User: The target is the OB-fold domain of an archaeal single-stranded DNA binding protein. Its site mixes exposed aromatic rings with polar and charged groups. How can a nanobody cover the rings while satisfying their neighbours?

Target: MNSSELKPRTAIPEIVLEIVSKAEPRKFATDKGSGKVCSCAGKDEAGEVSLSLWNEQCDQFNEGDVVKITDGWCTEYNGQLQVSTGRNGKIEKV

Starting nanobody: QVQLQESGGGLVQAGGSLRLSCAASGSGVNILVLTWYRQAPGKQREWVATMFQGFPNEYASSVEGRFTLSRDNAKNTVYLQMNSLKPEDTAVYYCNLIDKSGEYWGQGTQVTVSS

In silico complex, binder last:
Amino acid sequence: MNSSELKPRTAIPEIVLEIVSKAEPRKFATDKGSGKVCSCAGKDEAGEVSLSLWNEQCDQFNEGDVVKITDGWCTEYNGQLQVSTGRNGKIEKV
Amino acid sequence: QVQLQESGGGLVQAGGSLRLSCAASGSGVNILVLTWYRQAPGKQREWVATMFQGFPNEYASSVEGRFTLSRDNAKNTVYLQMNSLKPEDTAVYYCNLIDKSGEYWGQGTQVTVSS
């Protein structure tokens, strides 16, 4: 699917995005350990969408990479959609 | 610029319930990680619960089963439902937000649980 077909609170079977920007990782901690999150912008031929990277993903993917997300998740906040792997998704370079 | 305002604190008897709100205001807010902390007088700040965008919520063992996170994106608000409250839950509760633009803190809301 492409970025124009995204709907909030729905699973993403597959989407391919180019990472066009990547913010500095921000750390968090819970009793189960620490983690980090990076806010990114991704684009395809249909447009641009927010993309979040979590934990080790923050280190594995950089601006300029083309990535495929499988079984991802789409959320919405203040009219802006956001893509991530969610609980069960995967992300890889293509 | 993002601003956080906690609300919903107060005085309640043991066994009672309160719902705390953490309302975010500002342009372009995107809640990536929202964490509730609490601090009792003379003690260090303690982690309570964390909401992650797209992942399961996490709770401290002392509150799991009693406290529940939820959100209302239309209002830019995350809630902490606190049930079966105990005197040891007495504290100032703070929310912390990690948003795409930075990390932000609220000013806190007092929760007092009487026996």
């Amino acid at each position: 699917m492409n970025s124009s077909e995204l709907k909030p609170r729905t699973a993403i079977p597959e989407i391919v995005l180019e990472i066009v920007s990547k913010a500095e990782p921000r750390k968090f901690a819970t009793d189960k350990g620490s983690g980090k999150v990076c806010s990114c912008a991704g684009k395809d031929e249909a447009g641009e969408v927010s993309l979040s990277l979590w934990n080790e993903q923050c280190d594995q993917f950089n601006e300029g990479d083309v990535v495929k997300i499988t079984d991802g998740w789409c959320t919405e906040y203040n009219g802006q959609l956001q893509v991530s792997t969610g609980r069960n998704g995967k992300i890889e370079k293509v | 610029q993002v601003q956080l305002q906690e609300s919903g604190g107060g005085l309640v008897q043991a066994g009672g319930s309160l719902r705390l709100s953490c309302a975010a205001s500002g342009s372009g807010v995107n809640i990536l990680v929202l964490t509730w902390y609490r601090q009792a007088p003379g003690k260090q700040r303690e982690w309570v619960a964390t909401m992650f965008q797209g992942f399961p919520n996490e709770y401290a063992s002392s509150v799991e089963g009693r406290f529940t996170l939820s959100r209302d994106n239309a209002k830019n608000t995350v809630y902490l439902q606190m049930n079966s409250l105990k005197p040891e839950d007495t504290a100032v509760y703070y929310c912390n937000l990690i948003d795409k633009s930075g990390e932000y803190w609220g000013q806190g809301t007092q929760v007092t649980v009487s026996s």

Advisor: It must balance greasy contact with hydrogen bonding. All structures and binding effects here are computed, not measured. Numbering is sequential, without an antibody scheme, and every replacement is in the nanobody.

User: In CDR1, Asn30 hydrogen-bonds to target Gln82, and Ile31 rests on target Tyr77. How would you categorise Asn30→Ser/Ile31→Phe?

Advisor: Affinity-neutral, as predicted, so the starting design remains the current lead. Ser30 only grazes target Tyr77 and Gln82, while Phe31 keeps the Tyr77 contact, apparently having room for its ring.

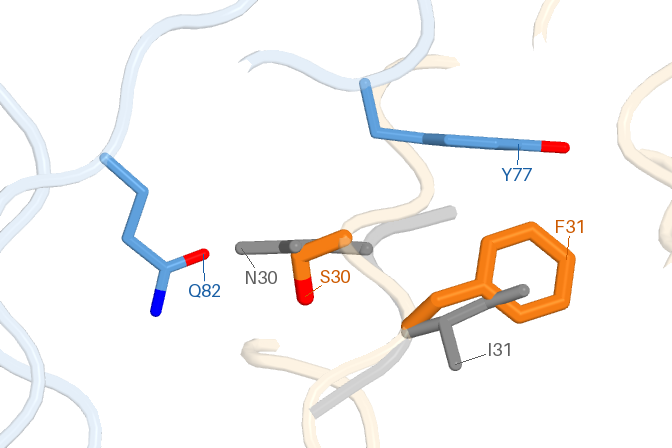
Asn30→Ser/Ile31→Phe near target Tyr77 and Gln82, with old side chains gray, new ones orange and target residues blue. Here and below, any dashes link polar atoms that lie close in one sampled model; a bond that most other predictions lack is treated as absent in the text.

User: Ile31 touches target Tyr77, and CDR3's Gly102 grazes target Arg26. Is Ile31→Val/Gly102→His a stronger binder?

Advisor: No, it is predicted to be weaker, with no reliable pose. Valine may cover less of the tyrosine, or histidine may crowd the arginine.

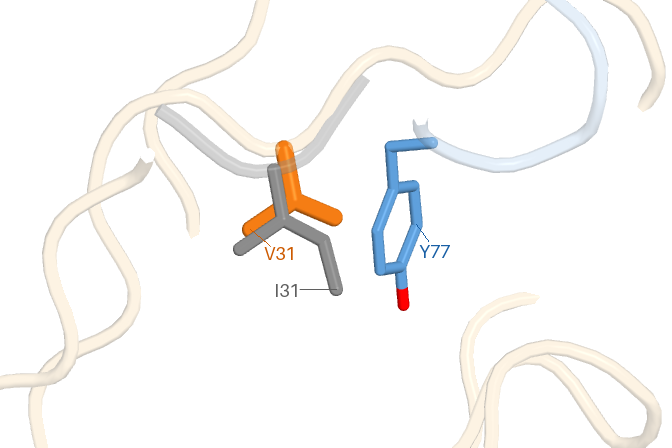
Ile31→Val beside target Tyr77.

User: CDR1's Leu32 lies against target Val37, with Gly102 near target Arg26. Does Leu32→Phe/Gly102→Leu send binding up, down or flat?

Advisor: Sharply down in the prediction, and the placement is uncertain. Both add bulk, possibly more than fits.

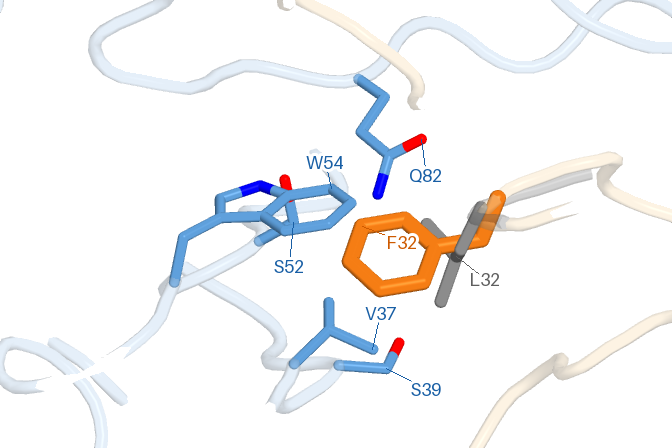
Leu32→Phe, laid onto the earlier pose, near target Val37, Trp54 and Gln82.

User: Asn30 bonds to target Gln82, while CDR3's Asp99 has no steady contact. What does Asn30→Arg/Asp99→Tyr do to the interaction?

Advisor: It is expected to loosen it. No dependable pose emerges, so contacts cannot explain why.

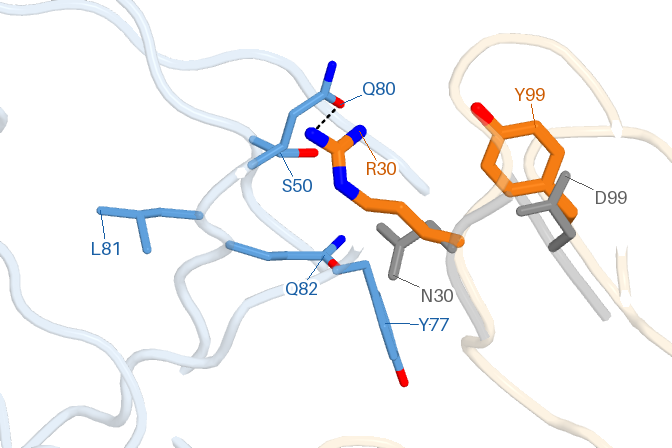
Asn30→Arg/Asp99→Tyr with target Ser50, Tyr77, Gln80 and Gln82.

User: CDR2's Phe55 covers target Trp54, Gly86 and Arg87, and Gly102 skims target Arg26. Would Phe55→Arg/Gly102→Val be preferred over the current lead?

Advisor: No, the lead is predicted to bind far better. The mutant's pose is unresolved, but trading a ring for a positive charge beside target Arg87 is plausibly costly.

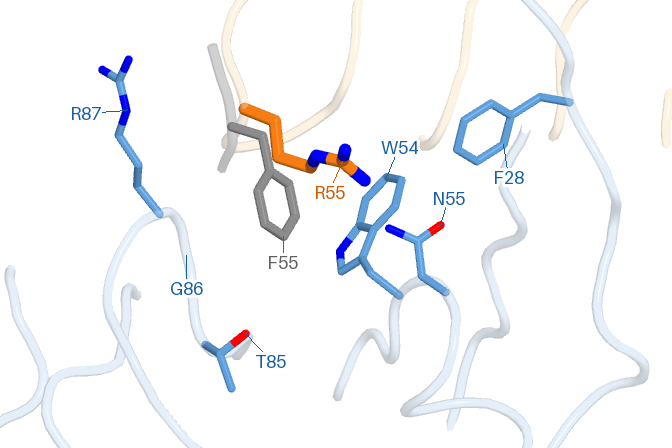
Phe55→Arg near target Trp54, Gly86 and Arg87.

User: Ile31 meets target Tyr77, and CDR1's Val33 sits against target Phe28 and Trp54. How would you categorise Ile31→Leu/Val33→Trp?

Advisor: Strongly affinity-reducing in the model, with no settled pose. Tryptophan may be too large for valine's place against those rings.

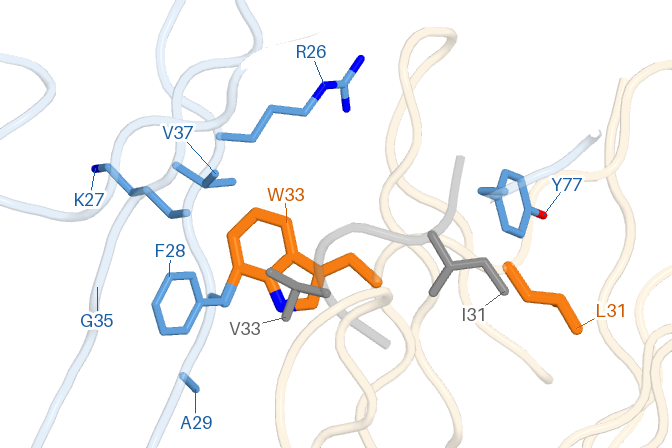
Ile31→Leu/Val33→Trp near target Phe28, Val37 and Tyr77.

User: Leu32 contacts target Val37, and Val33 those same two rings. Is Leu32→Val/Val33→Pro stronger?

Advisor: No, it is predicted to be much weaker and cannot be placed reliably. Valine shortens the reach, and proline removes a backbone NH, perhaps distorting CDR1.

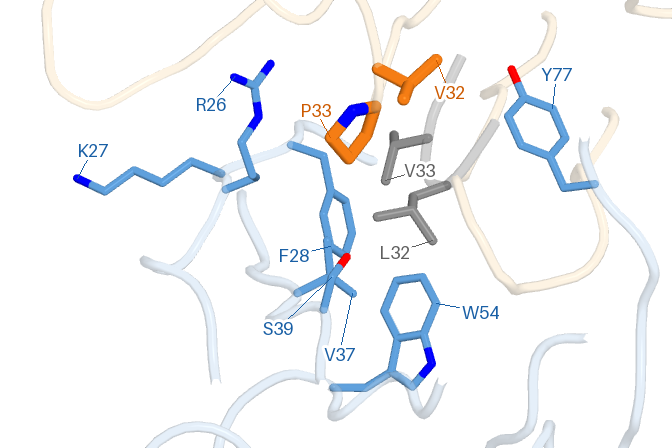
Leu32→Val/Val33→Pro near target Phe28, Val37 and Trp54.

User: Leu32 touches target Val37, and CDR3's Ile98 leans on target Arg26 and Phe28. Up, down or flat for Leu32→Ile/Ile98→Leu?

Advisor: Down, as computed, with an uncertain pose. Only the branching changes, suggesting that shape matters at one or both positions.

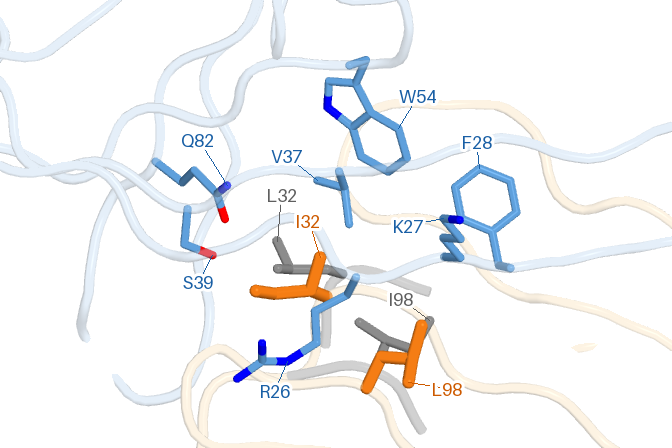
Leu32→Ile/Ile98→Leu near target Arg26, Phe28 and Val37.

User: Asn30 bonds to target Gln82, and CDR2's Gly54 makes a backbone hydrogen bond with target Arg87. What does Asn30→Ser/Gly54→Phe do?

Advisor: It tightens the predicted interaction, and this mutant becomes the current lead. Phe54 nestles against target Trp54, Trp73, Thr75, Gln82, Val83, Ser84 and Gly86, while Ser30 makes only glancing contact. Covering that aromatic patch may outweigh the lost hydrogen bonds, including one from framework Asn73 to target Glu76, though neither replacement is tested alone.

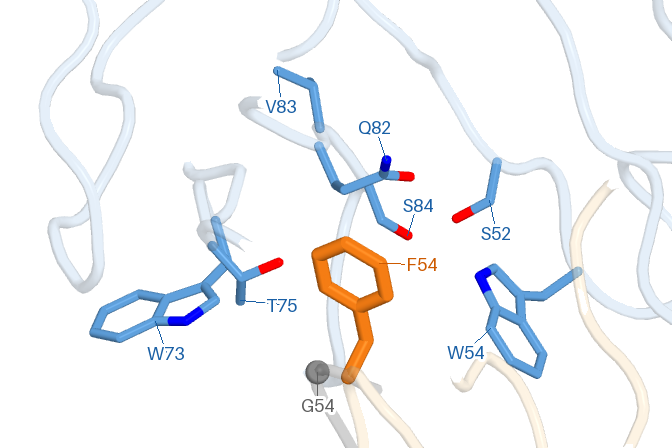
Gly54→Phe among target Trp54, Trp73, Thr75 and Ser84.

User: Val33 touches target Phe28 and Trp54, and CDR2's Phe52 also meets Phe28. Would Val33→Met/Phe52→Glu be preferred over this lead?

Advisor: No, the lead is expected to bind far better. The mutant has no trustworthy pose; a longer side chain and a carboxylate may both suit this greasy spot poorly.

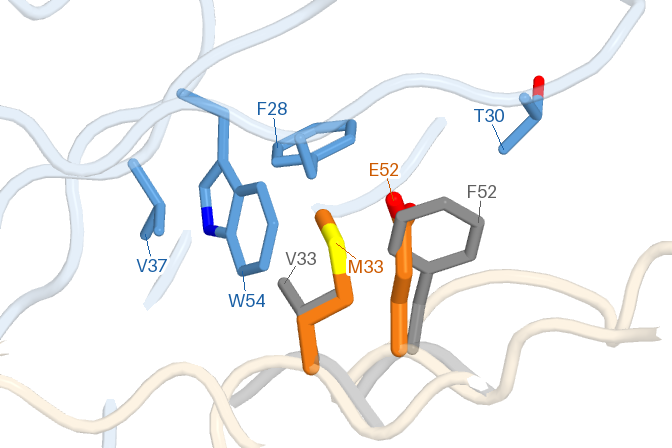
Val33→Met/Phe52→Glu, laid onto the earlier pose, near target Phe28 and Trp54.

User: CDR2's Glu58 bonds to target Thr30 and touches Lys32, while Ile98 contacts target Arg26 and Phe28. How would you categorise Glu58→Asp/Ile98→Met?

Advisor: Strongly affinity-reducing, by prediction. Yet Asp58 keeps the bond and gains a salt bridge to target Lys32, and Met98 keeps both partners. Contacts shift around target Tyr77, Asn78 and Gln82, but do not clearly explain so large a drop.

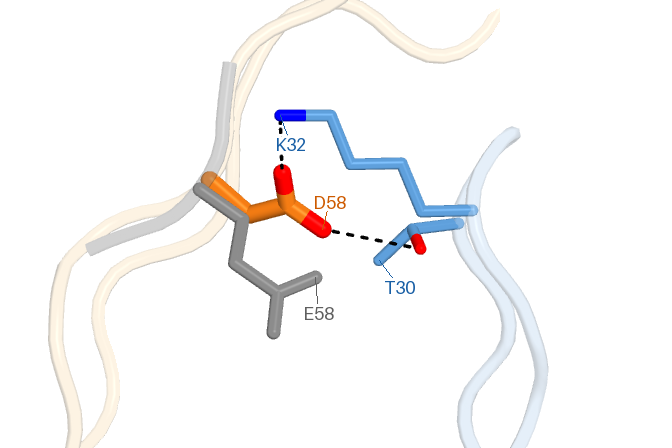
Glu58→Asp beside target Thr30 and Lys32.

User: Phe52 rests on target Phe28, and CDR3's Lys100 hydrogen-bonds to target Gln80. Is Phe52→Pro/Lys100→Phe stronger?

Advisor: Yes, it is predicted to be stronger and becomes the current lead. Pro52 still touches target Phe28. Phe100 lies across target Ser39, Ser50, Leu51 and Gln82, its backbone bonding to Ser39. Nanobody Trp47 and Thr50 gain contacts with target Ala29, while Ile31 leaves target Tyr77. Broader coverage and a reseated CDR2 may both contribute.

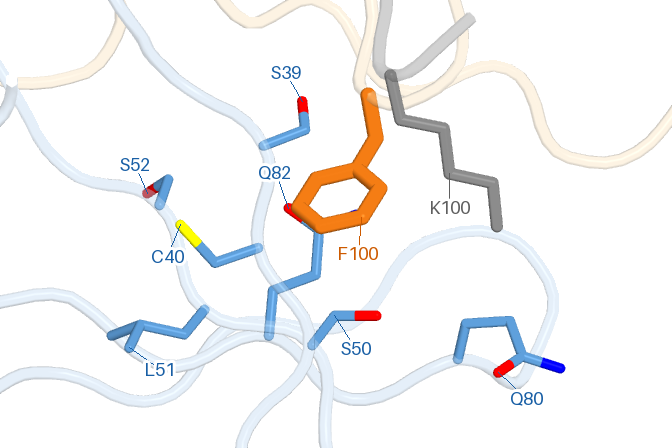
Lys100→Phe among target Ser39, Ser50, Leu51 and Gln82.

User: CDR2's Tyr59 brushes target Asp31, and Ile98 sits on target Arg26 and Phe28. Up, down or flat for Tyr59→Asn/Ile98→Tyr?

Advisor: Far down in the model, without a credible pose. Tyrosine may overfill isoleucine's space, though losing Tyr59 could also matter.

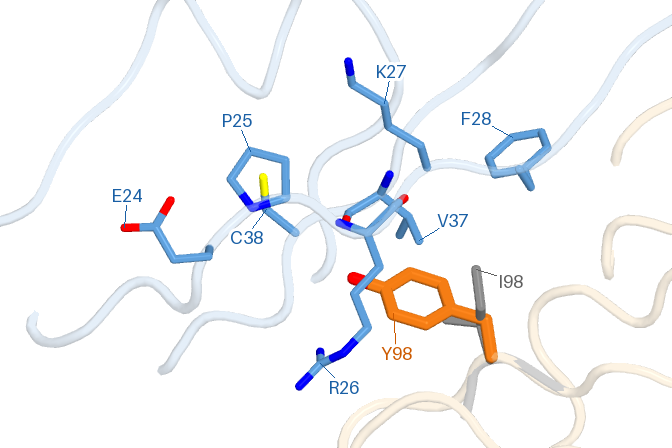
Ile98→Tyr, laid onto the earlier pose, near target Arg26 and Phe28.

User: CDR2's Gln53 and Phe55 both touch target Trp54, and Gln53 bonds to target Tyr77. What does Gln53→Phe/Phe55→Glu do?

Advisor: It greatly loosens the predicted interaction. Phe53 reaches target Trp54, Trp73 and Thr75 but cannot make the hydrogen bond, and Glu55 merely grazes target Arg87. The new ring apparently cannot repay those losses.

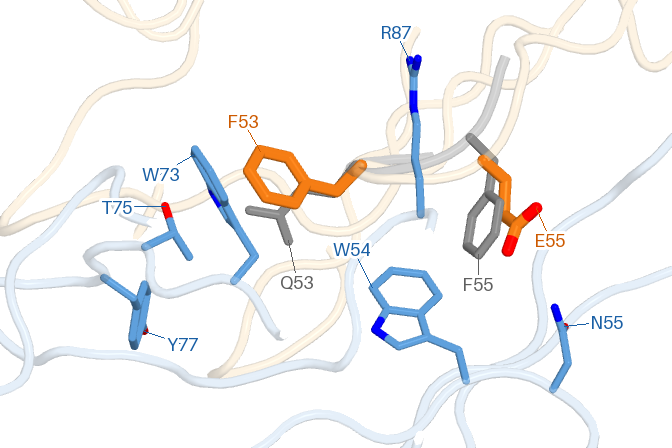
Gln53→Phe/Phe55→Glu near target Trp54, Trp73, Tyr77 and Arg87.

User: Phe54 contacts target Trp54, Trp73, Ser84 and Gly86, while Asp99 skims target Ser39. Would Phe54→Tyr/Asp99→Glu be preferred?

Advisor: No, neither is predicted to bind better, so the lead stays. Tyr54 keeps those contacts and adds a hydrogen bond to target Ser84; Glu99 finds no steady partner. The new bond may only repay the cost of taking a hydroxyl out of water.

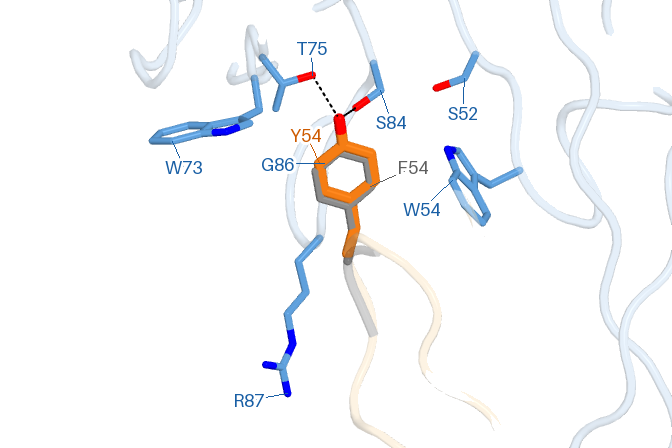
Phe54→Tyr among target Trp54, Trp73, Ser84 and Gly86.

User: Gln53 touches target Trp54 and bonds to Tyr77, and Gly102 grazes target Arg26. How would you categorise Gln53→Asp/Gly102→Ser?

Advisor: Affinity-reducing, as modelled. Asp53 still meets target Trp54 but loses the Tyr77 bond. The backbones of Asp99, Phe100 and Ser102 gain bonds to target Arg26, while Phe100 leaves target Leu51. A charge against tryptophan, or a shifted CDR3, could be responsible.

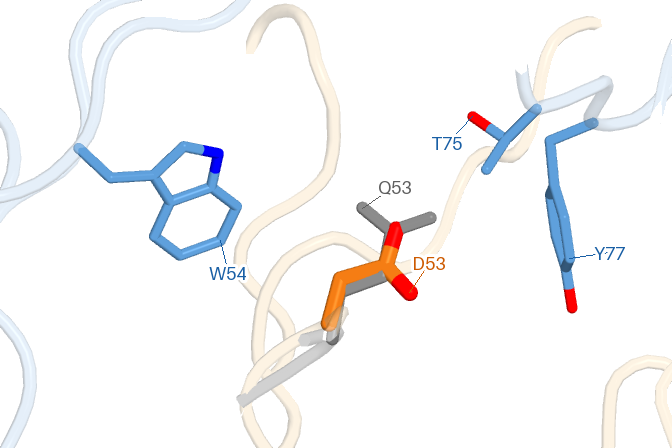
Gln53→Asp near target Trp54, Thr75 and Tyr77.

User: CDR1's Ser27 brushes target Asn78, and Ile98 covers target Arg26 and Phe28. Is Ser27→Phe/Ile98→Ala stronger?

Advisor: No, it is predicted to be much weaker, with no reliable placement. Alanine may leave a gap, or Phe27 may intrude.

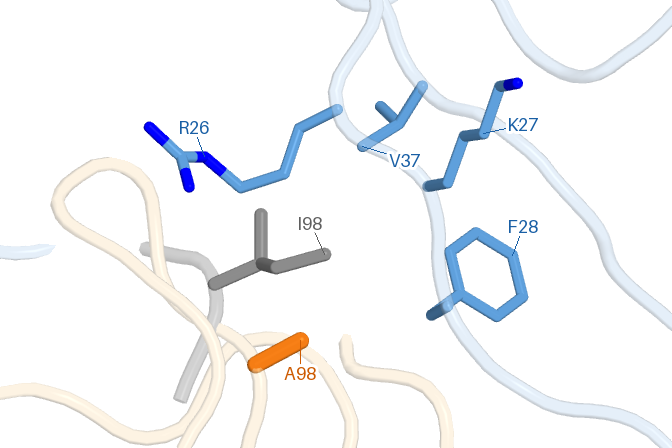
Ile98→Ala near target Arg26, Phe28 and Val37.

User: Which design is best overall, and what does this target want?

Advisor: The best carries Asn30→Ser/Phe52→Pro/Gly54→Phe/Lys100→Phe. It has a confidently modelled interface and is predicted to bind far better than the start.

Final nanobody: QVQLQESGGGLVQAGGSLRLSCAASGSGVSILVLTWYRQAPGKQREWVATMPQFFPNEYASSVEGRFTLSRDNAKNTVYLQMNSLKPEDTAVYYCNLIDFSGEYWGQGTQVTVSS

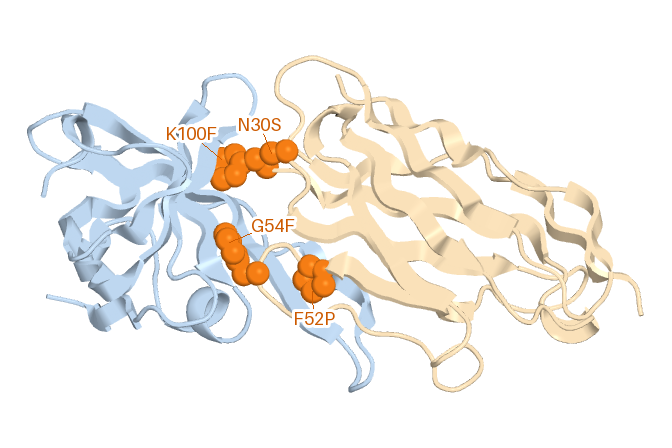
The final complex, with the target pale blue, the nanobody pale orange and changed side chains as orange spheres.

The predictions favor rings at two nanobody positions: phenylalanine or tyrosine at 54, against target Trp54 and Trp73, and phenylalanine at 100, across target Ser39, Ser50 and Leu51. Around target Phe28 and Trp54, they favor closely fitted nonpolar side chains: Leu32, Val33, Pro52, Phe55 and Ile98. Nanobody Ser30, Thr50, Gln53 and Glu58 supply hydrogen bonds to target Gln82, Ala29, Tyr77 and Asp31, respectively.

They disfavor reshaping nanobody positions 32, 33 and 98, placing charges at 52, 53 or 55, and enlarging Gly102, although paired replacements leave individual blame uncertain. An added hydrogen bond or salt bridge does not guarantee better predicted binding.